The surface this nanobody covers is a stretch of β-strands on a quercetin dioxygenase-like cupin family protein from Mycobacteriales. Valines, leucines and aromatic rings lie there among small glycines and alanines and a few polar residues. Every structure and effect on binding described here is a computational guess, presumably a reasonable one, rather than a measurement.

The target sequence: MRKRHQVLLALSAAIGLSLTPLTASATPSTGVHGEILGQVAFGGKDYVLRQITIDPGGSTGWHFHDGTLYAAVVAGTLSHYRSDCTVDGIYQTGNTLIEPSGSGNIHIGNNSQTTPMVLMVVYVNPTGSPLSEDAAPPNCQLPG

The starting nanobody: EVQLVESGGGLVQAGGSLRLSCVASGIGARLDLAAWYRQPPGNERDWVATIIDEVTLYADSVKGRFTVSRDNAKNTLYLQMNSLEPEDTATYYCWDLLRNIWGQGTLVTVSS

The two are predicted to dock like this:
């Protein structure tokens, strides 16, 4: 009886799955300012040197990169978290970090201090890639 | 204990040339991702050039006049500075980005 009603109920469940909002919401940066100091394309890669300043209370938002990112903290402190909301590191002036590529490596960097923080960043991306790609916040809460 | 030591600075007249060296020493010392910066008197430290493997990048103010190179066998980074101008007067620093380690600096003074 009513195989068609069972199909309609299944389609309603499929429609319900299409309403998952996590893929539709990006996390924008706040208080982040960047300056590209230099860039060159070589060997299928874009090499970009960028200085990033994060204002007090500022955040990169949740994001990932299409290539490897190398960073040094040259002023202030960066609170850096993984996609499971665990601490990757609290990086102070004099520290370095490497951000691996890919959408499996979503992360966020925050400045919880009262002074600006500064990163010097080298991007090694596939040619034509954006410097970063915004991502939806993960289903977890940051510490603190 | 990785250390960077710059040398080769000095007084030179405008139009002249100098070659700076940065020697990296200690266990694990490498210059795979390294840079030259300079600090003019009374000013902030400015980027000059970066080397990443075989790729080099230069600030617009030094393109065509300065050349960075590396001798991996000696763990040494070089900055060849040609056609020097008074505006090039600064303390020049070597930087290992991967370890975030700076050298002590070497002073370059370009007289007019």
């Amino acid at each position: 009886m009513r195989k068609r009603h069972q199909v309609l109920l299944a389609l309603s469940a499929a429609i319900g799955l299409s309403l998952t909002p996590l893929t539709a919401s990006a996390t924008p940066s706040t208080g982040v300012h960047g300056e590209i100091l230099g860039q060159v394309a070589f060997g299928g890669k874009d090499y970009v040197l960028r200085q990033i300043t994060i204002d007090p209370g500022g955040s990169t938002g949740w994001h990932f990169h299409d290539g490897t990112l190398y960073a040094a903290v040259v002023a202030g402190t960066l609170s850096h978290y993984r996609s499971d909301c665990t601490v990757d590191g609290i990086y102070q002036t004099g520290n370095t970090l490497i951000e691996p590529s890919g959408s499996g490596n979503i992360h966020i960097g925050n400045n919880s201090q009262t002074t600006p923080m500064v990163l010097m960043v080298v991007y090694v991306n596939p040619t034509g890639s954006p410097l970063s790609e915004d991502a939806a916040p993960p289903n977890c809460q940051l510490p603190g | 204990e990785v250390q960077l030591v710059e040398s080769g600075g000095g007084l030179v007249q405008a139009g002249g040339s100098l070659r700076l060296s940065c020697v990296a020493s200690g266990i694990g010392a490498r210059l795979d991702l390294a840079a030259w910066y300079r600090q003019p008197p009374g000013n902030e430290r400015d980027w000059v050039a970066t080397i990443i493997d075989e790729v080099t990048l230069y600030a617009d103010s030094v393109k065509g006049r300065f050349t960075v190179s590396r001798d991996n066998a000696k763990n040494t980074l070089y900055l060849q500075m040609n056609s020097l101008e008074p505006e090039d007067t600064a303390t020049y620093y070597c930087w290992d980005l991967l370890r975030n380690i700076w050298g002590q600096g070497t002073l370059v003074t370009v007289s007019s």

Numbering runs sequentially along each chain and follows no antibody scheme. At the start, the binder's CDR2 lies against the target's G38 to V40, F42 and Y47, while CDR3 covers the area around Y70, A72 and G94. L33 of CDR1 and W47 of the framework also touch the target. Each trial mutates the running best, initially this starting design.

Trial 1 makes N100L in CDR3, where the asparagine rests against the target's A72 and G94 and hydrogen-bonds to the backbone of V73. The mutation is predicted to weaken binding sharply. No reliable bound arrangement emerges, perhaps because a leucine side chain cannot hydrogen-bond to the target's backbone.

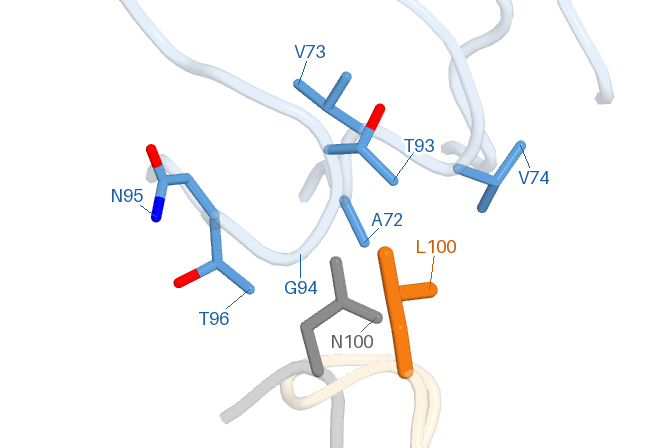
N100L near target A72, V73 and G94, with the old side chain gray, the new one orange and target residues blue. Dashes in these pictures mark polar contacts in a single prediction; the text follows the consensus of the predictions, so the two can differ.

In trial 2, L98F replaces a CDR3 leucine that touches the target's Y70 and makes a backbone hydrogen bond to T96. Binding is predicted to weaken greatly. The phenylalanine keeps the bond but meets the target's I98 instead of Y70, which suggests that the ring fits poorly where the leucine sat.

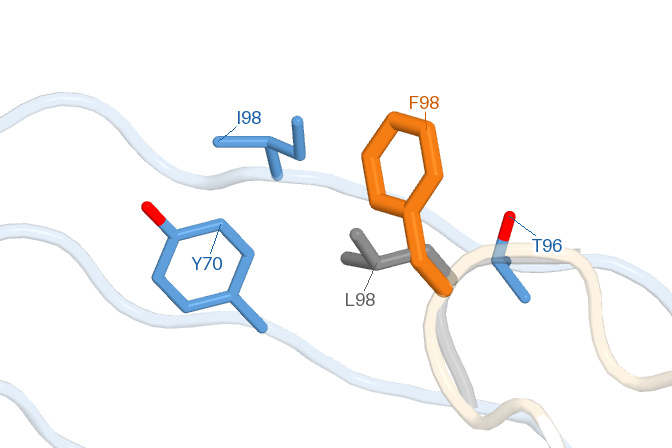
L98F beside target Y70, T96 and I98.

Trial 3, L33K+I52K, changes two residues that touch the target's V122, with L33 also reaching Y70 and I52 reaching Y47. The pair is predicted to weaken binding severely. The nanobody finds no convincing placement, plausibly because burying charges against these largely nonpolar side chains is costly.

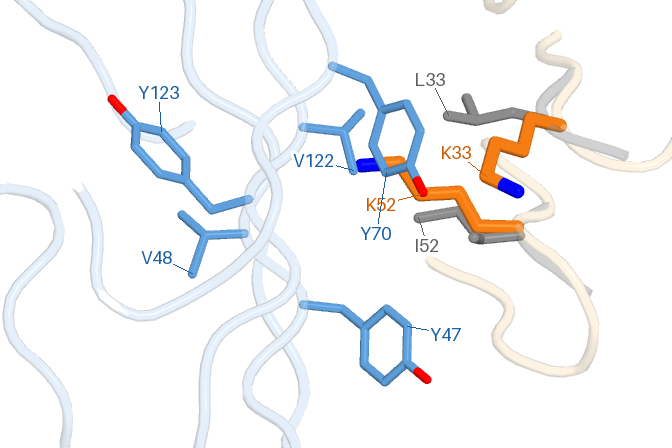
L33K+I52K overlaid on the earlier pose, near target Y47, Y70 and V122.

Trial 4 combines T50L+N100D. The binder's T50 only grazes the target's L49, while N100 bonds to the backbone of V73. Predicted binding is essentially unchanged, and the starting design stays the running best. L50 sits more fully against L49, and D100 bonds to the backbone of G94 instead. The mutations may each be neutral, or they may cancel.

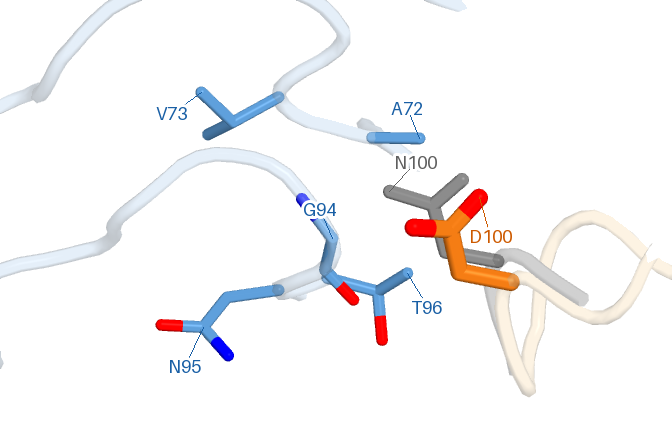
N100D with target A72, V73 and G94.

With L33Y+V55L, trial 5 enlarges the leucine on the target's Y70 and V122 and the CDR2 valine on its F42 and Y47. This is predicted to weaken binding drastically. The complex has no well-defined geometry, and crowding at either position could be responsible.

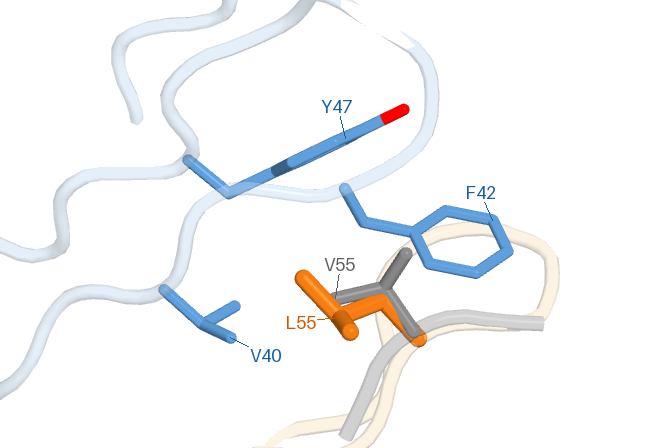
V55L overlaid on the earlier pose, near target V40, F42 and Y47.

Trial 6 makes E54D+L97F. In CDR2, E54 just brushes the target's F42, and in CDR3, L97 touches Y70. Together the mutations are predicted to strengthen binding, and both enter the running best. F97 spreads across the target's Y70, A71, A72, M120 and V122, D54 makes no lasting contact, and the binder's L57 picks up V48. A flat ring filling the space over small alanines is the likely explanation, although the two mutations are not tested separately.

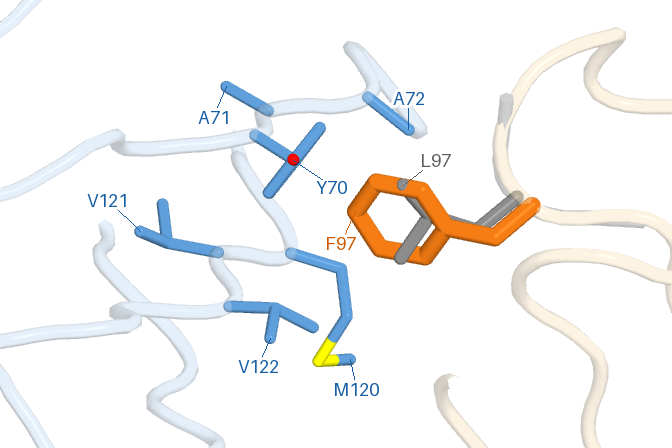
L97F among target Y70, A71, A72, M120 and V122.

Trial 7 applies F97W to that same ring, on the patch between the target's Y70 and M120. Tryptophan is predicted to weaken binding substantially. It reaches L49 and V121 but leaves Y70 and A71, and the binder's L57 loses contact with G38, Y47 and V48. The larger ring probably needs more room than the site offers, disturbing CDR2 as well.

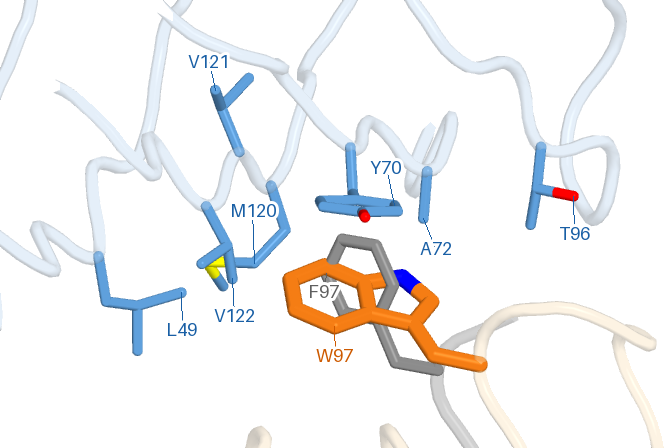
F97W with target L49, Y70, A72, M120 and V122.

In trial 8, L57Q alters the CDR2 leucine lying across the target's G38, Q39, V40, Y47 and V48. The change is predicted to weaken binding markedly. No dependable pose results, and a polar amide is presumably a poor substitute for leucine's nonpolar packing against the strands.

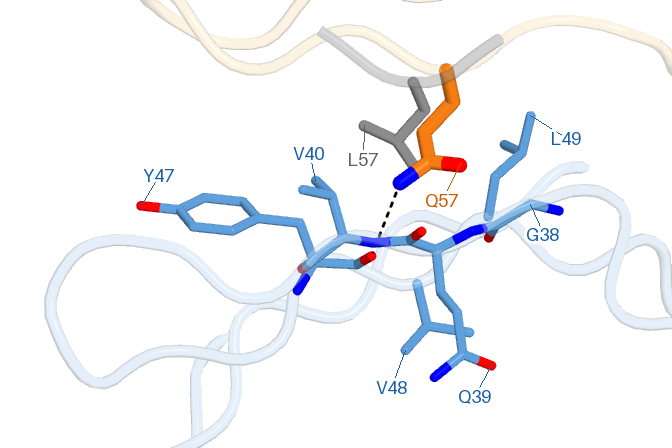
L57Q beside target G38, Q39, V40, Y47 and V48.

Trial 9 is D53N+L98W. The binder's D53 lightly touches the target's Y47, while L98 contacts Y70 and bonds to T96. Binding is predicted to weaken by a wide margin. N53 has no stable partner, and W98 lies against Y70, T96 and I98. Meanwhile the binder's L33 loses Y70 and its L57 loses Y47 and V48, so accommodating the bulky ring may cost packing elsewhere.

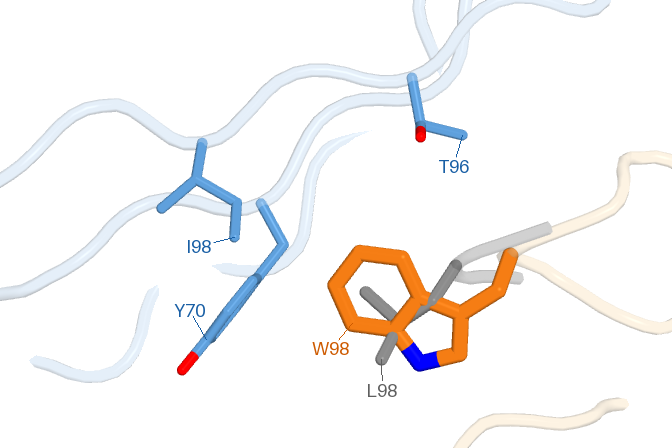
L98W near target Y70, T96 and I98.

Trial 10 introduces I52F in CDR2, where the isoleucine now touches the target's Y47 and Y70. This mutation is predicted to strengthen binding and joins the running best. F52 keeps both tyrosines and adds V122 and V124, probably because a ring suits its aromatic neighbors while reaching farther. Elsewhere, the binder's D54 gains F42, F97 gains V121, and N100 trades a bond to the backbone of G94 for one to N95, though L57 gives up Y47 and V48.

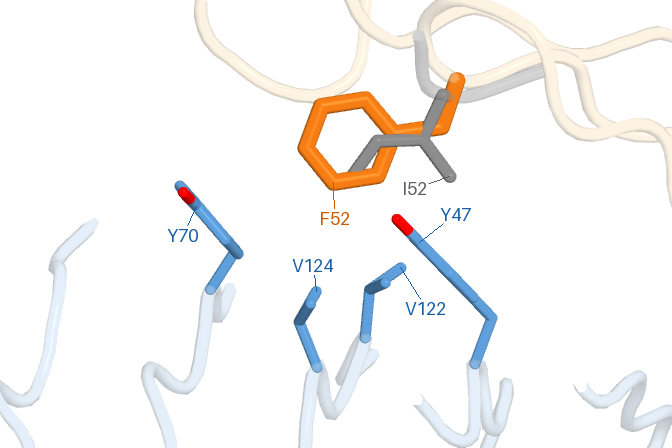
I52F among target Y47, Y70, V122 and V124.

Trial 11, L33I+V55W, changes the leucine on the target's V122 and the valine on its F42 and Y47. The combination is predicted to weaken binding greatly. With no trustworthy pose to inspect, the cause is uncertain: tryptophan may be too large, or isoleucine's branch may sit awkwardly.

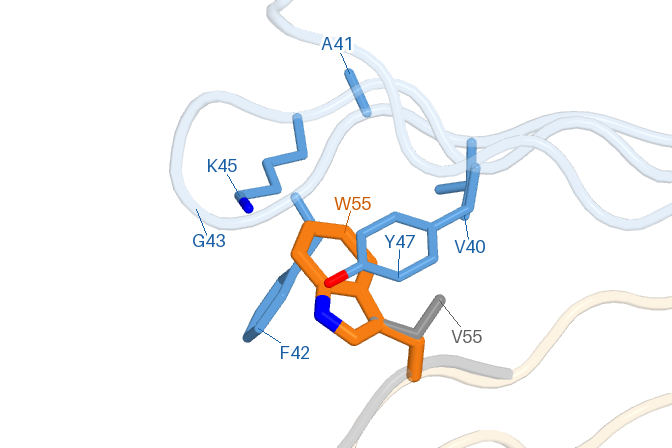
V55W overlaid on the earlier pose, near target V40, F42 and Y47.

In trial 12, L33Y+D54L replaces residues touching the target's V122 and F42, respectively. Predicted binding weakens sharply, and the nanobody again cannot be placed with confidence. Every variant at position 33 fares badly, hinting that leucine fits closely there, but each carries a second mutation that could be to blame.

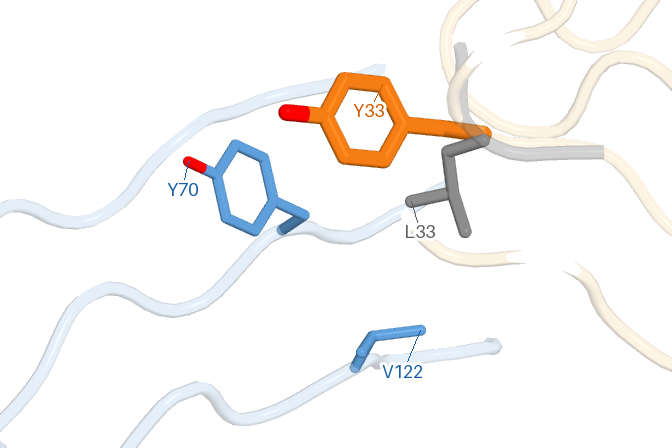
L33Y beside target Y70 and V122.

Trial 13 lengthens two side chains by one carbon with D53E+N100Q. D53 has no consistent contact at this point, while N100 touches the target's G94 and bonds to the backbones of V73 and N95. The pair is predicted to strengthen binding, and both are carried forward. E53 now lies against the target's Y47 and hydrogen-bonds to it, and Q100 keeps the backbone bonds while adding contact with A72. The binder's V55 gains V40, although F52 loses V122 and F97 loses V121. Extra reach with unchanged chemistry probably helps, at either position or both.

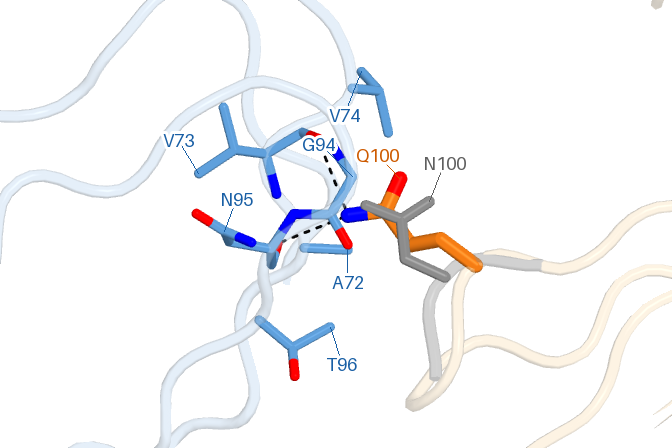
N100Q with target A72, V73, G94 and N95.

Trial 14 makes E53T+F97S, replacing the glutamate bonded to the target's Y47 and the ring covering Y70 to A72, M120 and V122. These mutations are predicted to weaken binding severely. No clear binding mode remains, plausibly because serine leaves the nonpolar patch unfilled and threonine is too short to bond to Y47.

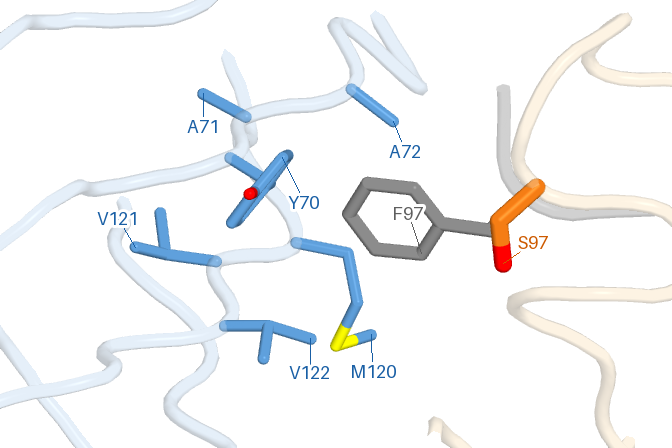
F97S overlaid on the earlier pose, near target Y70, A72, M120 and V122.

Trial 15 is V55A+L57R. The valine contacts the target's V40, F42 and Y47, and the leucine runs along G38 to V40. Binding is predicted to weaken drastically. The nanobody docks differently, with A55 skimming L37 and R57 touching L37 and M120 and hydrogen-bonding to Q51. The new bond apparently cannot make up for the original nonpolar packing.

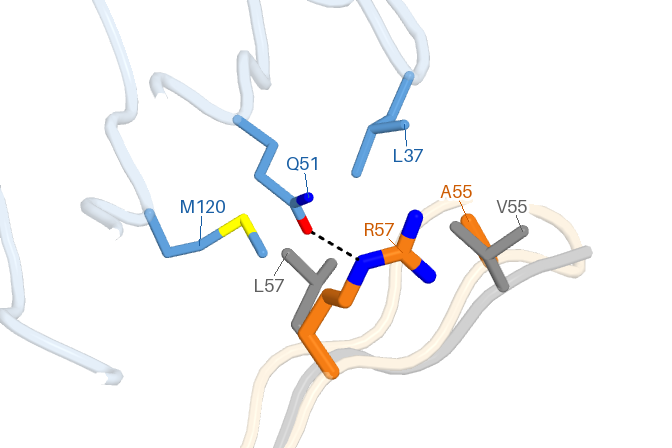
V55A+L57R near target L37, Q51 and M120, with the old binder overlaid on the variant's pose.

Trial 16 returns to L57Q, now on a running best whose leucine touches the target's G38, Q39 and V40. Once more it is predicted to weaken binding greatly. The nanobody shifts, leaving Q57 in only glancing contact with V40. The same result in two backgrounds supports a need for a nonpolar side chain here.

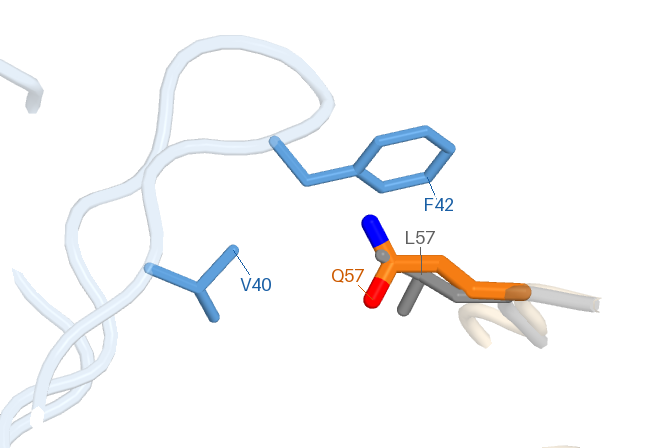
L57Q near target V40 and F42, with the old binder overlaid on the variant's pose.

In trial 17, F52V+L57F removes the ring on the target's Y47, Y70 and V124 and puts one in place of the leucine along G38 to V40. The exchange is predicted to weaken binding substantially. V52 touches only Y47 and V122, while F57 keeps the leucine's contacts and extends to Y47, V48 and L49. The binder's T50 gains L49 and its L33 loses V122. Wider contact at 57 may fail to repay the loss at 52, or may itself strain the fit.

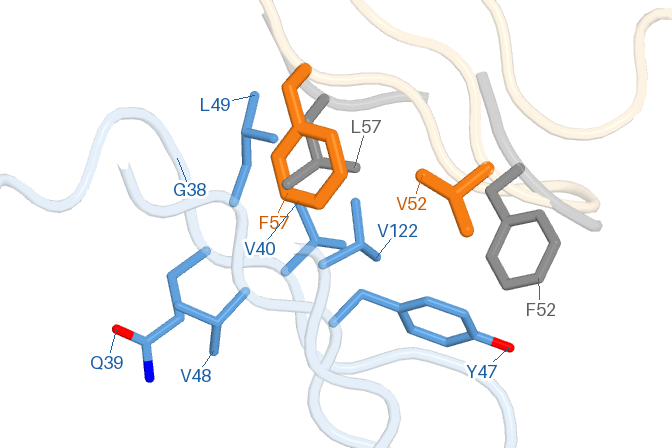
F52V+L57F with target G38 to V40, Y47 to L49 and V122.

Trial 18 makes E53L+L98V, at the glutamate bonded to the target's Y47 and the leucine with a backbone bond to T96. This is predicted to weaken binding sharply. In a rearranged complex, L53 grazes Q39 and V98 lands on F42 and Y47, which CDR2 previously covered. Losing the bond to Y47 or placing a β-branched residue at 98 could each unsettle the earlier pose.

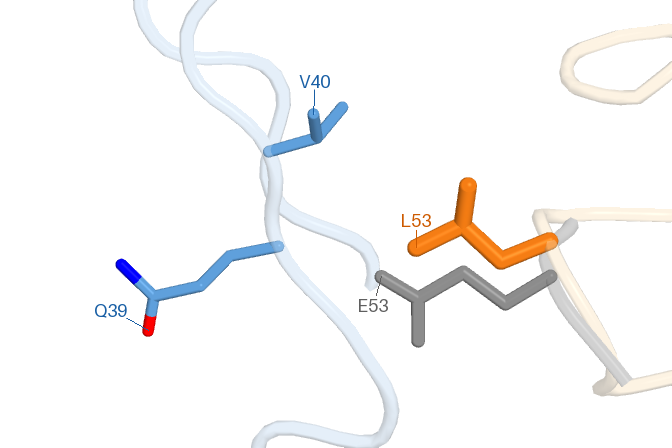
E53L near target Q39 and V40, with the old binder overlaid on the variant's pose.

The best design overall comes from trial 13. It carries I52F+D53E+E54D+L97F+N100Q, which together are predicted to strengthen binding greatly over the start, with a confidently modelled interface.

Its sequence: EVQLVESGGGLVQAGGSLRLSCVASGIGARLDLAAWYRQPPGNERDWVATIFEDVTLYADSVKGRFTVSRDNAKNTLYLQMNSLEPEDTATYYCWDFLRQIWGQGTLVTVSS

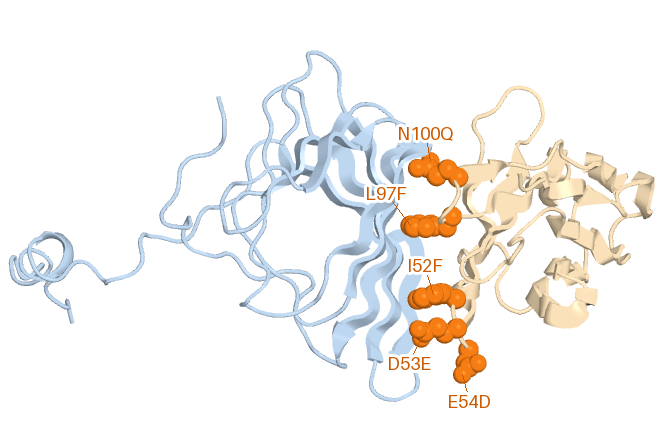
The final complex, with the target pale blue, the binder pale orange and side chains that differ from the start as orange spheres.

The predictions favor a binder that covers these strands with closely sized nonpolar side chains. Phenylalanine suits binder position 97, over the target's Y70 to A72, M120 and V122, and position 52, against Y47, Y70 and V124. Around them, the favored designs keep leucine at 33, 57 and 98 and valine at 55. The binder's W47, on L37 and L49, and W95, on A72, V74 and M120, also carry the interface, though neither is varied.

Polar side chains are favored where they have a partner: glutamine at binder position 100 for the backbones of the target's V73 and N95, and glutamate at 53 for its Y47. Single mutations argue against leucine at 100, glutamine at 57, tryptophan at 97 and phenylalanine at 98. Paired mutations warn, less directly, against positive charges at 33, 52 and 57 and extra bulk at 33 and 55. On this surface, a side chain that touches more of the target does not always improve predicted binding, so its fit has to be judged together with that of its neighbors.